# Tuning a helical minibinder against an XRE family regulator

The starting design was a 94-residue minibinder that laid its second and third helices against an XRE family transcriptional regulator from Betaproteobacteria.

Target sequence: MTSNPTAPPPELLRVVDAGALGPAIRARRRAQSLRIDDAASLSGVSVDLLSRLENGKGSVRLDKLLAVLDSLGLALVLGPKDHPTMQSVSRPGVEPAEQP

Starting binder sequence: MEENYSKKEKKEIKKELKALKRYLNRLIKARKKILKGDKKGKSKIAKKLQIILKRFQRIIKKLKKNKNLKEVKELLKVLKKRMKEVKEEIDEMQ

In silico complex, binder last:
């Protein structure tokens, strides 16, 4: 299992593929103690759509994704992959400035 | 958590939850009017709205018990917006 204690979830997540987004959305919903059907109604989407999004299955229209993110208090930031901020988010909790 | 929130903020959140519950009850009433006035084209949509309104009711109930006031404030804002959208749907059917 994990050898480290559970770290607090990072405030920012670098989404490198579709598989990373679904679990993050589920984790946010669960942290708010929302049933999936309640969250779907808050977001103005079907339960099936939210389920597919959380499980990384099928396709979801961008406007529906943004509605879900907004209802859960999440947002997307778009930037170059090599931007220092983007690189720092993808690293496992260690700041680059601490290199020897 | 509820630490560091003022008594005034907690009281205001409780007032907002009560107001939102009254608004929800009005939406429930308006939905029932749609069922009485339309037996064909709108009853399927009205039944869908019943499910959504029940979910809103459940969310309000949970928010009343939630000790994390920051989270409650965020969800209240989202729920208010969604209820206005549902009201617009109901108004379009009348």
């Amino acid at each position: 299992m994990t050898s480290n204690p559970t770290a607090p979830p990072p405030e920012l997540l670098r989404v490198v593929d579709a598989g990373a987004l679904g679990p993050a959305i589920r984790a946010r919903r669960r942290a708010q103690s929302l049933r999936i059907d309640d969250a779907a109604s808050l977001s103005g989407v079907s339960v099936d759509l939210l389920s597919r999004l959380e499980n990384g299955k099928g396709s979801v229209r961008l406007d529906k994704l943004l509605a879900v993110l907004d209802s859960l208090g999440l947002a997307l930031v778009l930037g170059p992959k090599d931007h220092p901020t983007m690189q720092s988010v993808s690293r496992p909790g260690v700041e680059p400035a601490e290199q020897p | 958590m509820e630490e560091n929130y003022s008594k005034k903020e907690k009281k205001e959140i409780k007032k907002e939850l009560k107001a939102l519950k009254r608004y929800l009850n009005r939406l429930i009433k308006a939905r029932k009017k749609i069922l009485k006035g339309d037996k064909k084209g709108k009853s399927k949509i009205a039944k869908k709205l019943q499910i959504i309104l029940k979910r809103f009711q459940r969310i309000i109930k949970k928010l009343k018990k939630n000790k994390n006031l920051k989270e409650v404030k965020e969800l209240l804002k989202v729920l208010k917006k969604r209820m206005k959208e549902v009201k617009e749907e109901i108004d379009e059917m009348q």

All the structures and binding outcomes described here were computed, and none was measured.

On the binder's second helix, R55 formed a salt bridge with target D37, rested against D38 and hydrogen-bonded to S41. Binder R58 paired with target D37 and D38, close to the target's own positively charged R35. Binder F56 met target S41, and binder I59 lay against target D38 and L42.

On the third helix, binder V78, L79 and R82 gathered around target L42, with R82 also hydrogen-bonding to the backbone of target S41. Binder E71 and L75 leaned on target Q32, while binder E74 formed a salt bridge with target R28. Each variant was made from the best design so far and compared with it.

1. Under the R58H variant, interaction with the target was predicted to be disfavoured. The arginine had formed salt bridges with target D37 and D38, whereas histidine managed only a hydrogen bond to D38. Nearby, binder R55 lost its contact with target D38 and its hydrogen bond to S41. A shorter, mostly neutral side chain probably gave up more at this acidic patch than it gained by escaping target R35. R58 stayed.

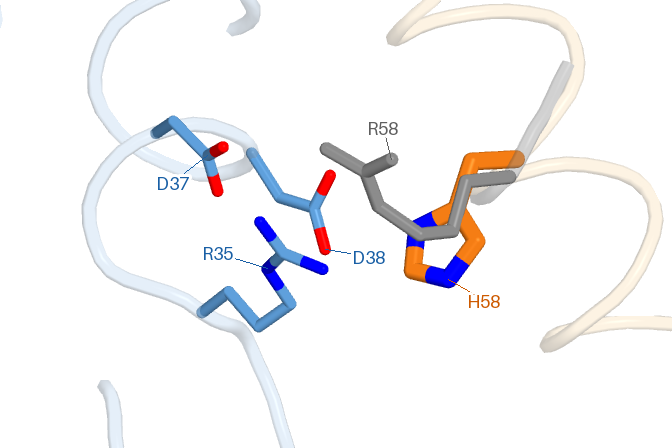
R58H beside target R35, D37 and D38, with the old side chain in gray, the new one in orange and target residues in blue. The close-ups each come from a single predicted structure, whose polar contacts are dashed; the description keeps to bonds found in a majority of the models.

2. The E74H change helped predicted binding. This third-helix position gave up its salt bridge with target R28, and the histidine instead settled against target G73 and hydrogen-bonded to the backbone of D70, S71 and G73. Backbone groups are exposed where a helix ends, which may suit histidine, and removing a negative charge near target D70 could also have helped. E74H was carried forward.

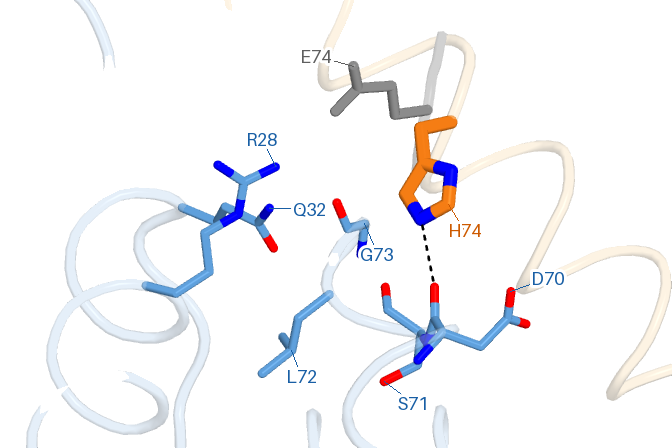
E74H with target R28, Q32 and the stretch from D70 to G73.

3. K62M with L75T was flagged as probably tighter in predicted binding than the best design so far. On the second helix, K62 had only grazed target S33, while methionine rested against the hydrophobic target L34. On the third, L75 had been in marginal contact with target Q32, L34, L42 and S71, while threonine sat against L42. Either new contact could explain the gain, since neither mutation was tried alone. Both were carried forward alongside E74H.

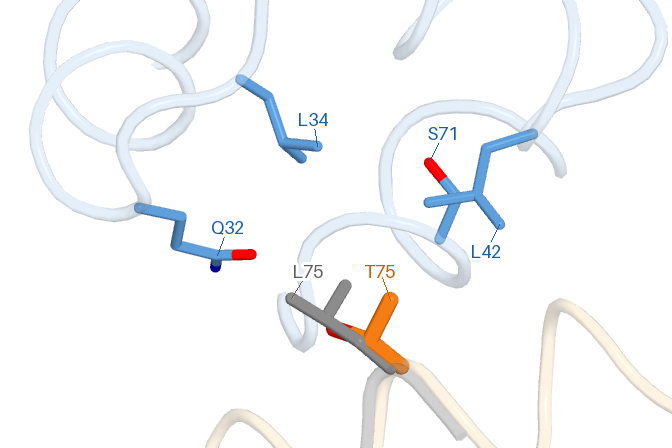
L75T among target Q32, L34, L42 and S71.

4. The R22P variant's modelled engagement with the target faded sharply. Binder R22, in the first helix, had no stable contact with the target, yet the variant could not be placed reliably. Proline lacks the backbone NH that a helix needs for hydrogen bonding, so the likely cause was damage to the binder's own fold. The mutation was dropped.

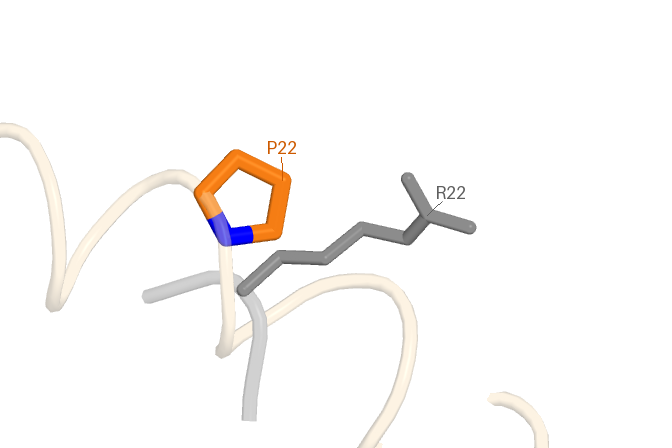
R22P overlaid on the earlier design's pose, with no target residue near enough to draw.

5. For I45K with I52T, the prediction was essentially no effect. Both positions lie on the binder's second helix. Position 45 made no lasting contact with the target before or after, and position 52 only brushed target S41 as either isoleucine or threonine. There was apparently little at the interface to gain or lose, and neither mutation was kept.

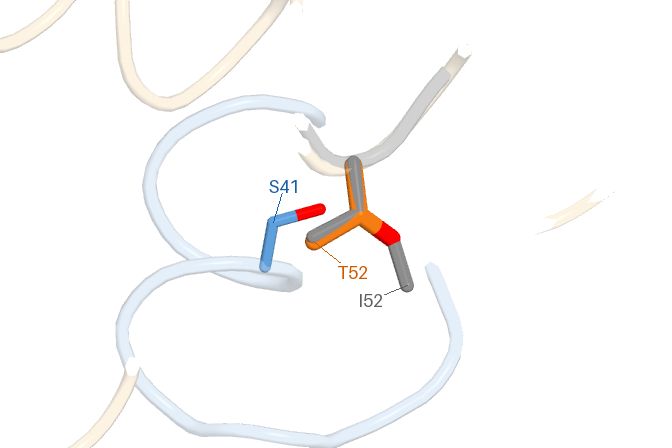
I52T next to target S41.

6. Consider R55H with V78Q: relative to the best design so far, predicted affinity was greatly lowered. Binder R55 had engaged target D37, D38 and S41, and binder V78 had nestled against target L42 and S71. With both replaced, no dependable binding arrangement emerged. The pair removed a charge and made a hydrophobic contact polar, but this variant alone could not apportion the damage. It was discarded.

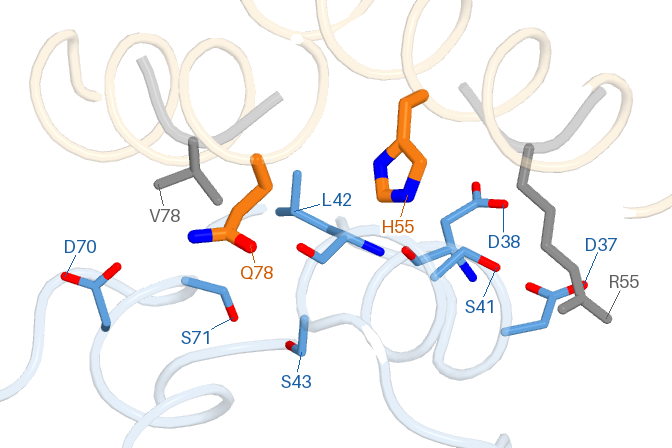
R55H and V78Q overlaid on the earlier design's pose, near target D37, D38, S41, L42 and S71.

7. With R55H alone, interaction with the target was predicted to be strongly disfavoured. Again the binder had no reliable placement, so this mutation was enough for a large loss even with V78 intact. Histidine probably lacked both the reach and the steady positive charge that let arginine pair with target D37 while hydrogen-bonding to S41. R55 was retained.

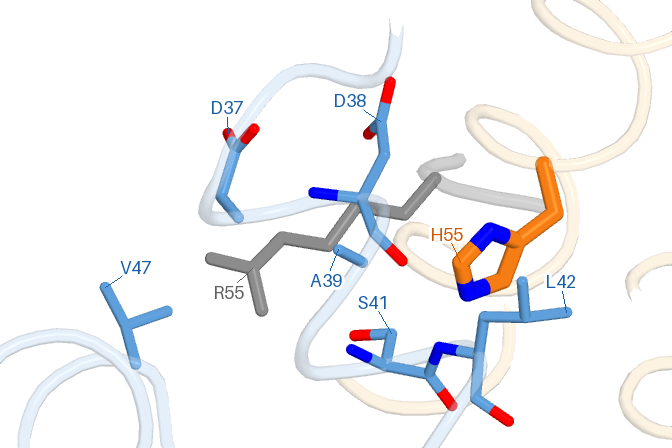
R55H overlaid on the earlier design's pose, near target D37, D38, S41 and L42.

8. The L79K change badly hurt computed binding. The leucine, on the binder's third helix, had lain against target L42, and the lysine variant gave no trustworthy complex. Burying a charge against a hydrophobic side chain is costly, which plausibly explains the loss. Leucine stayed.

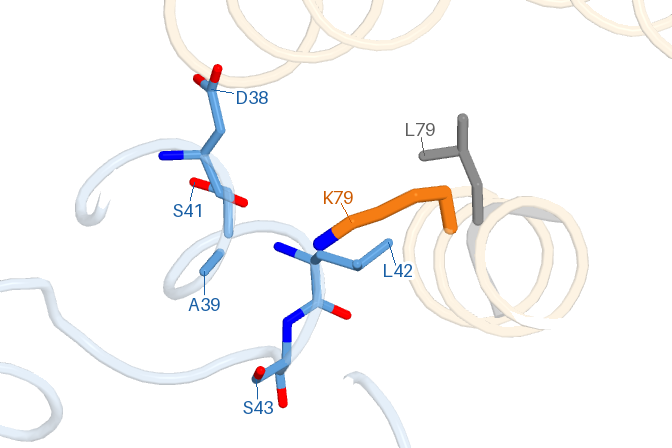
L79K overlaid on the earlier design's pose, with target L42 and its neighbours D38, A39, S41 and S43.

9. M1L with E71Y came out as probably indistinguishable from the best design so far in predicted binding. Binder position 1 had no steady contact with the target in either form. At binder position 71, tyrosine kept the glutamate's contact with target Q32 and extended it to R28 and A31. The contacts do not explain why the wider footprint brought no gain. Neither mutation was adopted.

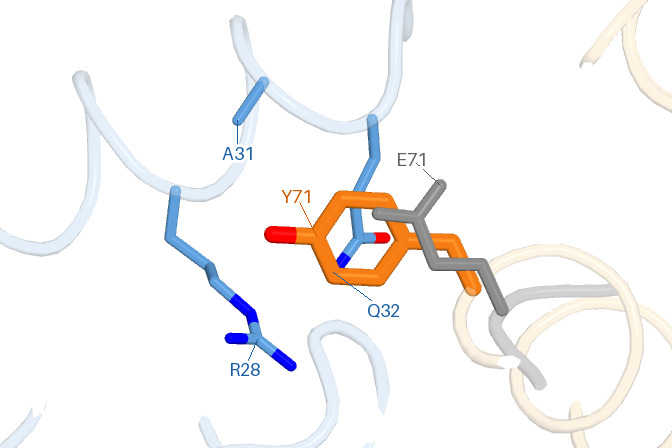
E71Y beside target R28, A31 and Q32.

10. With R55H and K77F together, modelled engagement with the target fell away steeply. The binder took up a different position, in which H55 lay against target L34, away from the arginine's partners D37, D38 and S41. Binder K77 had made no steady contact, and phenylalanine only skimmed target G73. R55H had already caused a large loss alone, and K77F did not rescue it. Both were dropped.

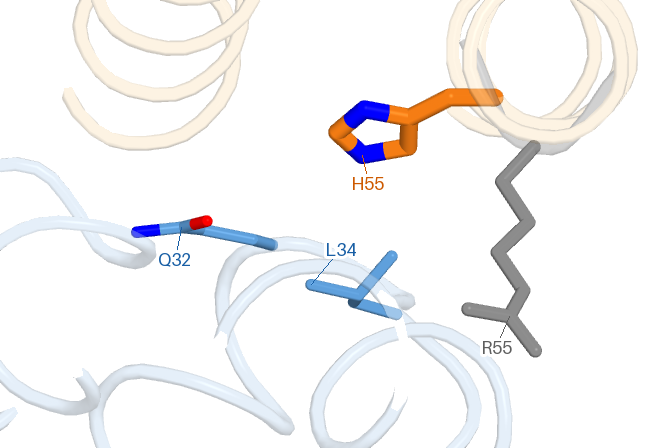
R55H near target Q32 and L34, with the old binder overlaid on the new pose.

11. For L79M with R82K, the computed verdict was unfavourable. Methionine preserved the leucine's contact with target L42. Lysine also touched L42, but exchanged target G44 for S43 and lost the arginine's hydrogen bond to the S41 backbone. That bond is a reasonable suspect, although a poorer fit of methionine could also have contributed. Neither was kept.

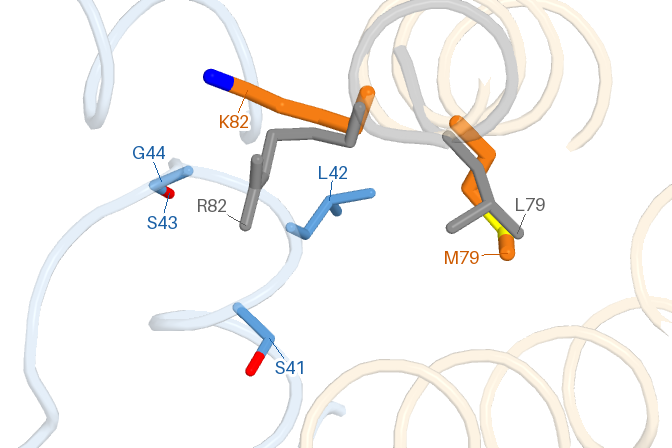
L79M and R82K with target S41, L42, S43 and G44.

12. Consider R82S on its own: predicted affinity was lowered relative to the best design so far. Serine made a hydrogen bond to the backbone of target L42, but lost the arginine's bond to S41 and its close fit against L42 and G44. A backbone hydrogen bond alone seemed insufficient here, suggesting that arginine's length also mattered. R82 stayed.

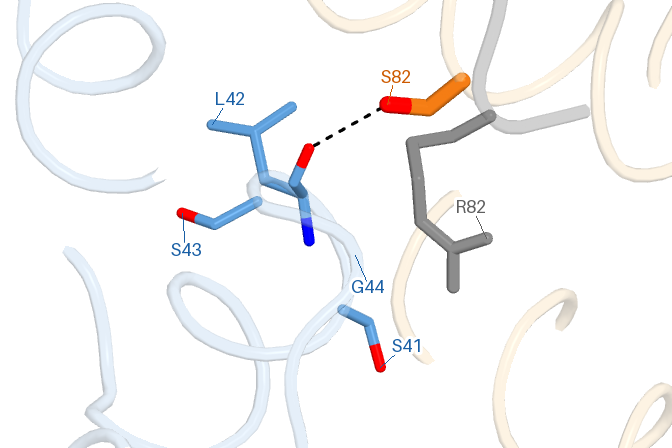
R82S alongside the target stretch from S41 to G44.

13. Under the R55K variant, interaction with the target was expected to be disfavoured. Lysine kept the salt bridge with target D37 and still lay against D38 and S41, but it lost the hydrogen bond to S41 and brought its charge close to target R35. The loss was smaller than with histidine. Positive charge therefore seemed to do part of the job, with arginine's branched, hydrogen-bonding tip supplying more. R55K was not adopted.

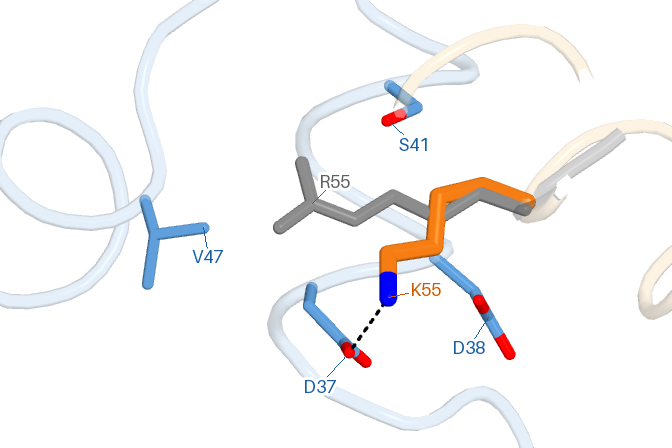
R55K with target D37, D38, S41 and V47.

14. The combined R58G and R82L change severely hurt predicted binding, leaving no convincing docked structure. Glycine removed the side chain that had paired with target D37 and D38, and may have loosened the binder's second helix. Leucine could not supply the side-chain hydrogen bond that binder R82 had made to target S41. Their separate costs were unresolved, and both were discarded.

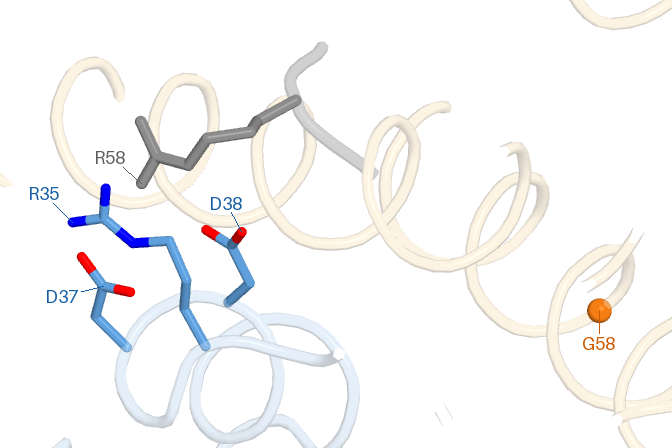
R58G overlaid on the earlier design's pose, near target R35, D37 and D38.

15. V78Y was flagged as probably looser in modelled binding than the best design so far. Tyrosine maintained the valine's contacts with target L42 and S71 and also reached D70, so no lost contact accounts for the result. The large ring may simply have fitted less comfortably than a compact side chain. Valine was retained.

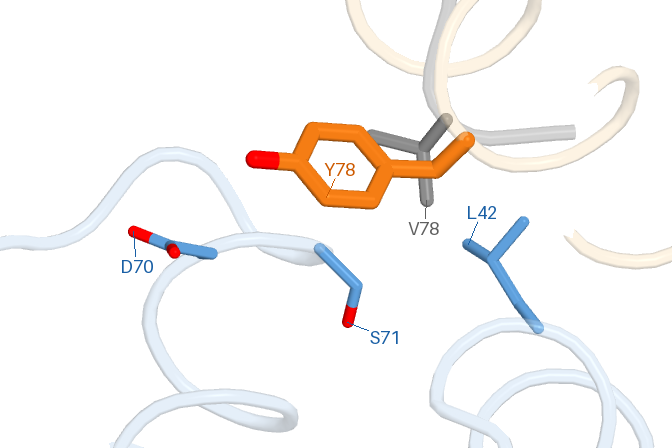
V78Y beside target L42, D70 and S71.

16. With R58F and V78T, predicted engagement with the target weakened greatly, and the binder's placement became uncertain. Phenylalanine offered no charge to replace the arginine's salt bridges with target D37 and D38. Threonine resembles valine in shape but introduced a hydroxyl where valine had met target L42 and S71. Either mismatch could have contributed, and neither mutation was kept.

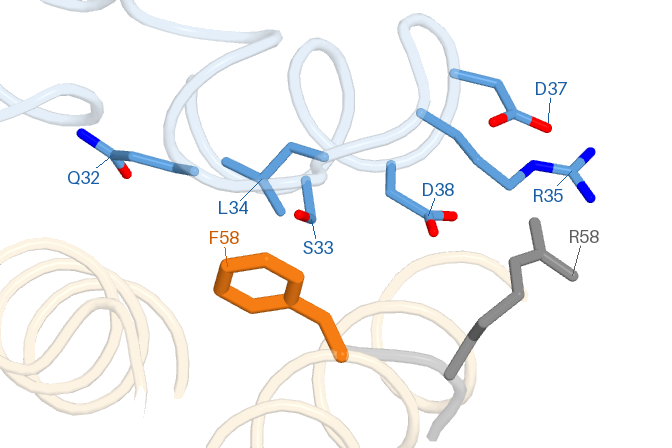
R58F overlaid on the earlier design's pose, with target Q32 to R35, D37 and D38.

17. For R55K with R82Y, the prediction was strongly unfavourable, and no reliable arrangement was found. Both arginines had hydrogen-bonded to target S41, with binder R55 also engaging target D37 and binder R82 lying along target L42 and G44. Since R55K alone had cost less, the rigid tyrosine probably added to the damage. The variant was dropped.

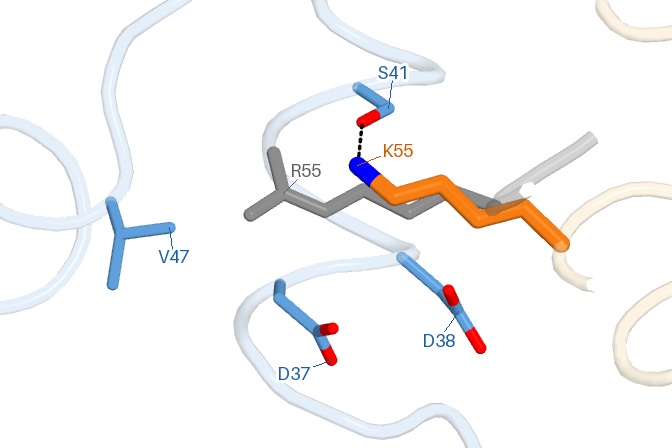
R55K shown near target D37, D38, S41 and V47.

18. Consider V78R with R82M: computed affinity fell below that of the best design so far. The new arginine kept the valine's contacts with target L42 and S71, hydrogen-bonded to the backbone of L42 and S43, and formed a salt bridge with D70. Methionine still touched target L42 but lost the S41 hydrogen bond and the G44 contact. The new polar interactions may not have repaid those losses, or arginine may have been too bulky at binder position 78. Neither was adopted.

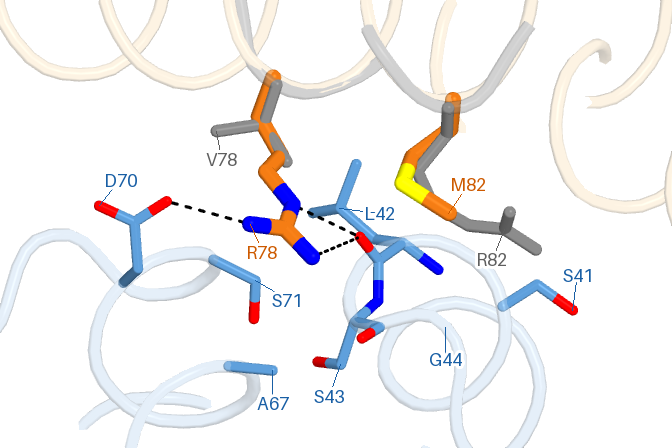
V78R and R82M with target S41 to G44, A67, D70 and S71.

19. Under the variant combining R58Q and H74Y, interaction with the target was predicted to be heavily disfavoured. Glutamine lost the salt bridges with target D37 and D38 and scarcely reached D38, while binder R55 lost its hydrogen bond to target S41, as it had with R58H. Tyrosine kept the histidine's bond to the target D70 backbone and still lay against G73, but no longer hydrogen-bonded to it. Binder R58 may help hold R55 in place, though H74Y could share the blame. Both were discarded.

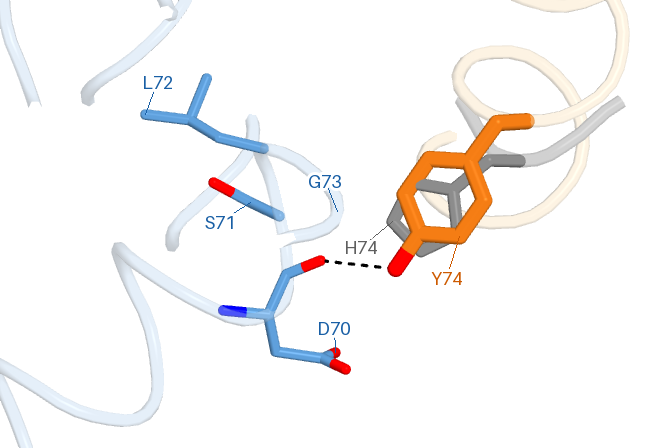
H74Y with target D70, S71, L72 and G73.

The best design overall was variant 3, carrying K62M, E74H and L75T. Its predicted binding was far better than that of the starting design, and its interface was modelled with confidence.

Final binder sequence: MEENYSKKEKKEIKKELKALKRYLNRLIKARKKILKGDKKGKSKIAKKLQIILKRFQRIIKMLKKNKNLKEVKHTLKVLKKRMKEVKEEIDEMQ

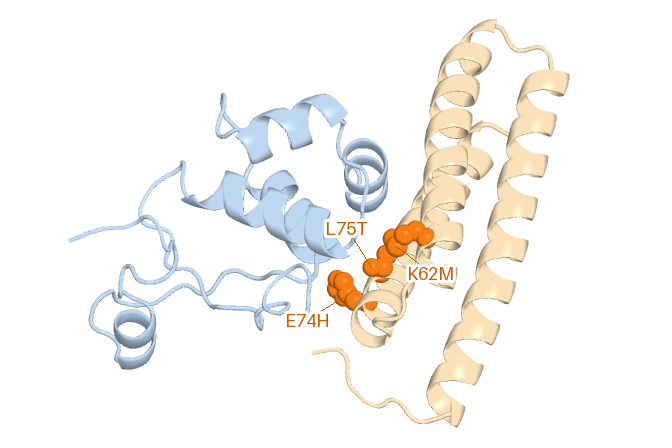
The final complex, with the target in pale blue, the binder in pale orange and the side chains changed by K62M, E74H and L75T as orange spheres.

Against this target, the predictions favour arginine at binder positions 55 and 58, facing the acidic target residues D37 and D38, and at binder position 82, reaching the backbone of target S41. Around target L42 they favour a compact valine at binder position 78 and a hydrophobic leucine at 79. Binder F56 and I59 also line the interface, but were never varied. Histidine is preferred to glutamate at binder position 74, where it meets the target backbone at D70 and G73. Binder M62 and T75, against target L34 and L42 respectively, are favoured as a pair.

The predictions argue against replacing those arginines, even with lysine at binder position 55, and against a bulky ring at 78, a lysine at 79 or a proline within the first helix. They also give no reason to chase extra contacts for their own sake: side chains whose charge, reach and size match the target surface appear to matter more.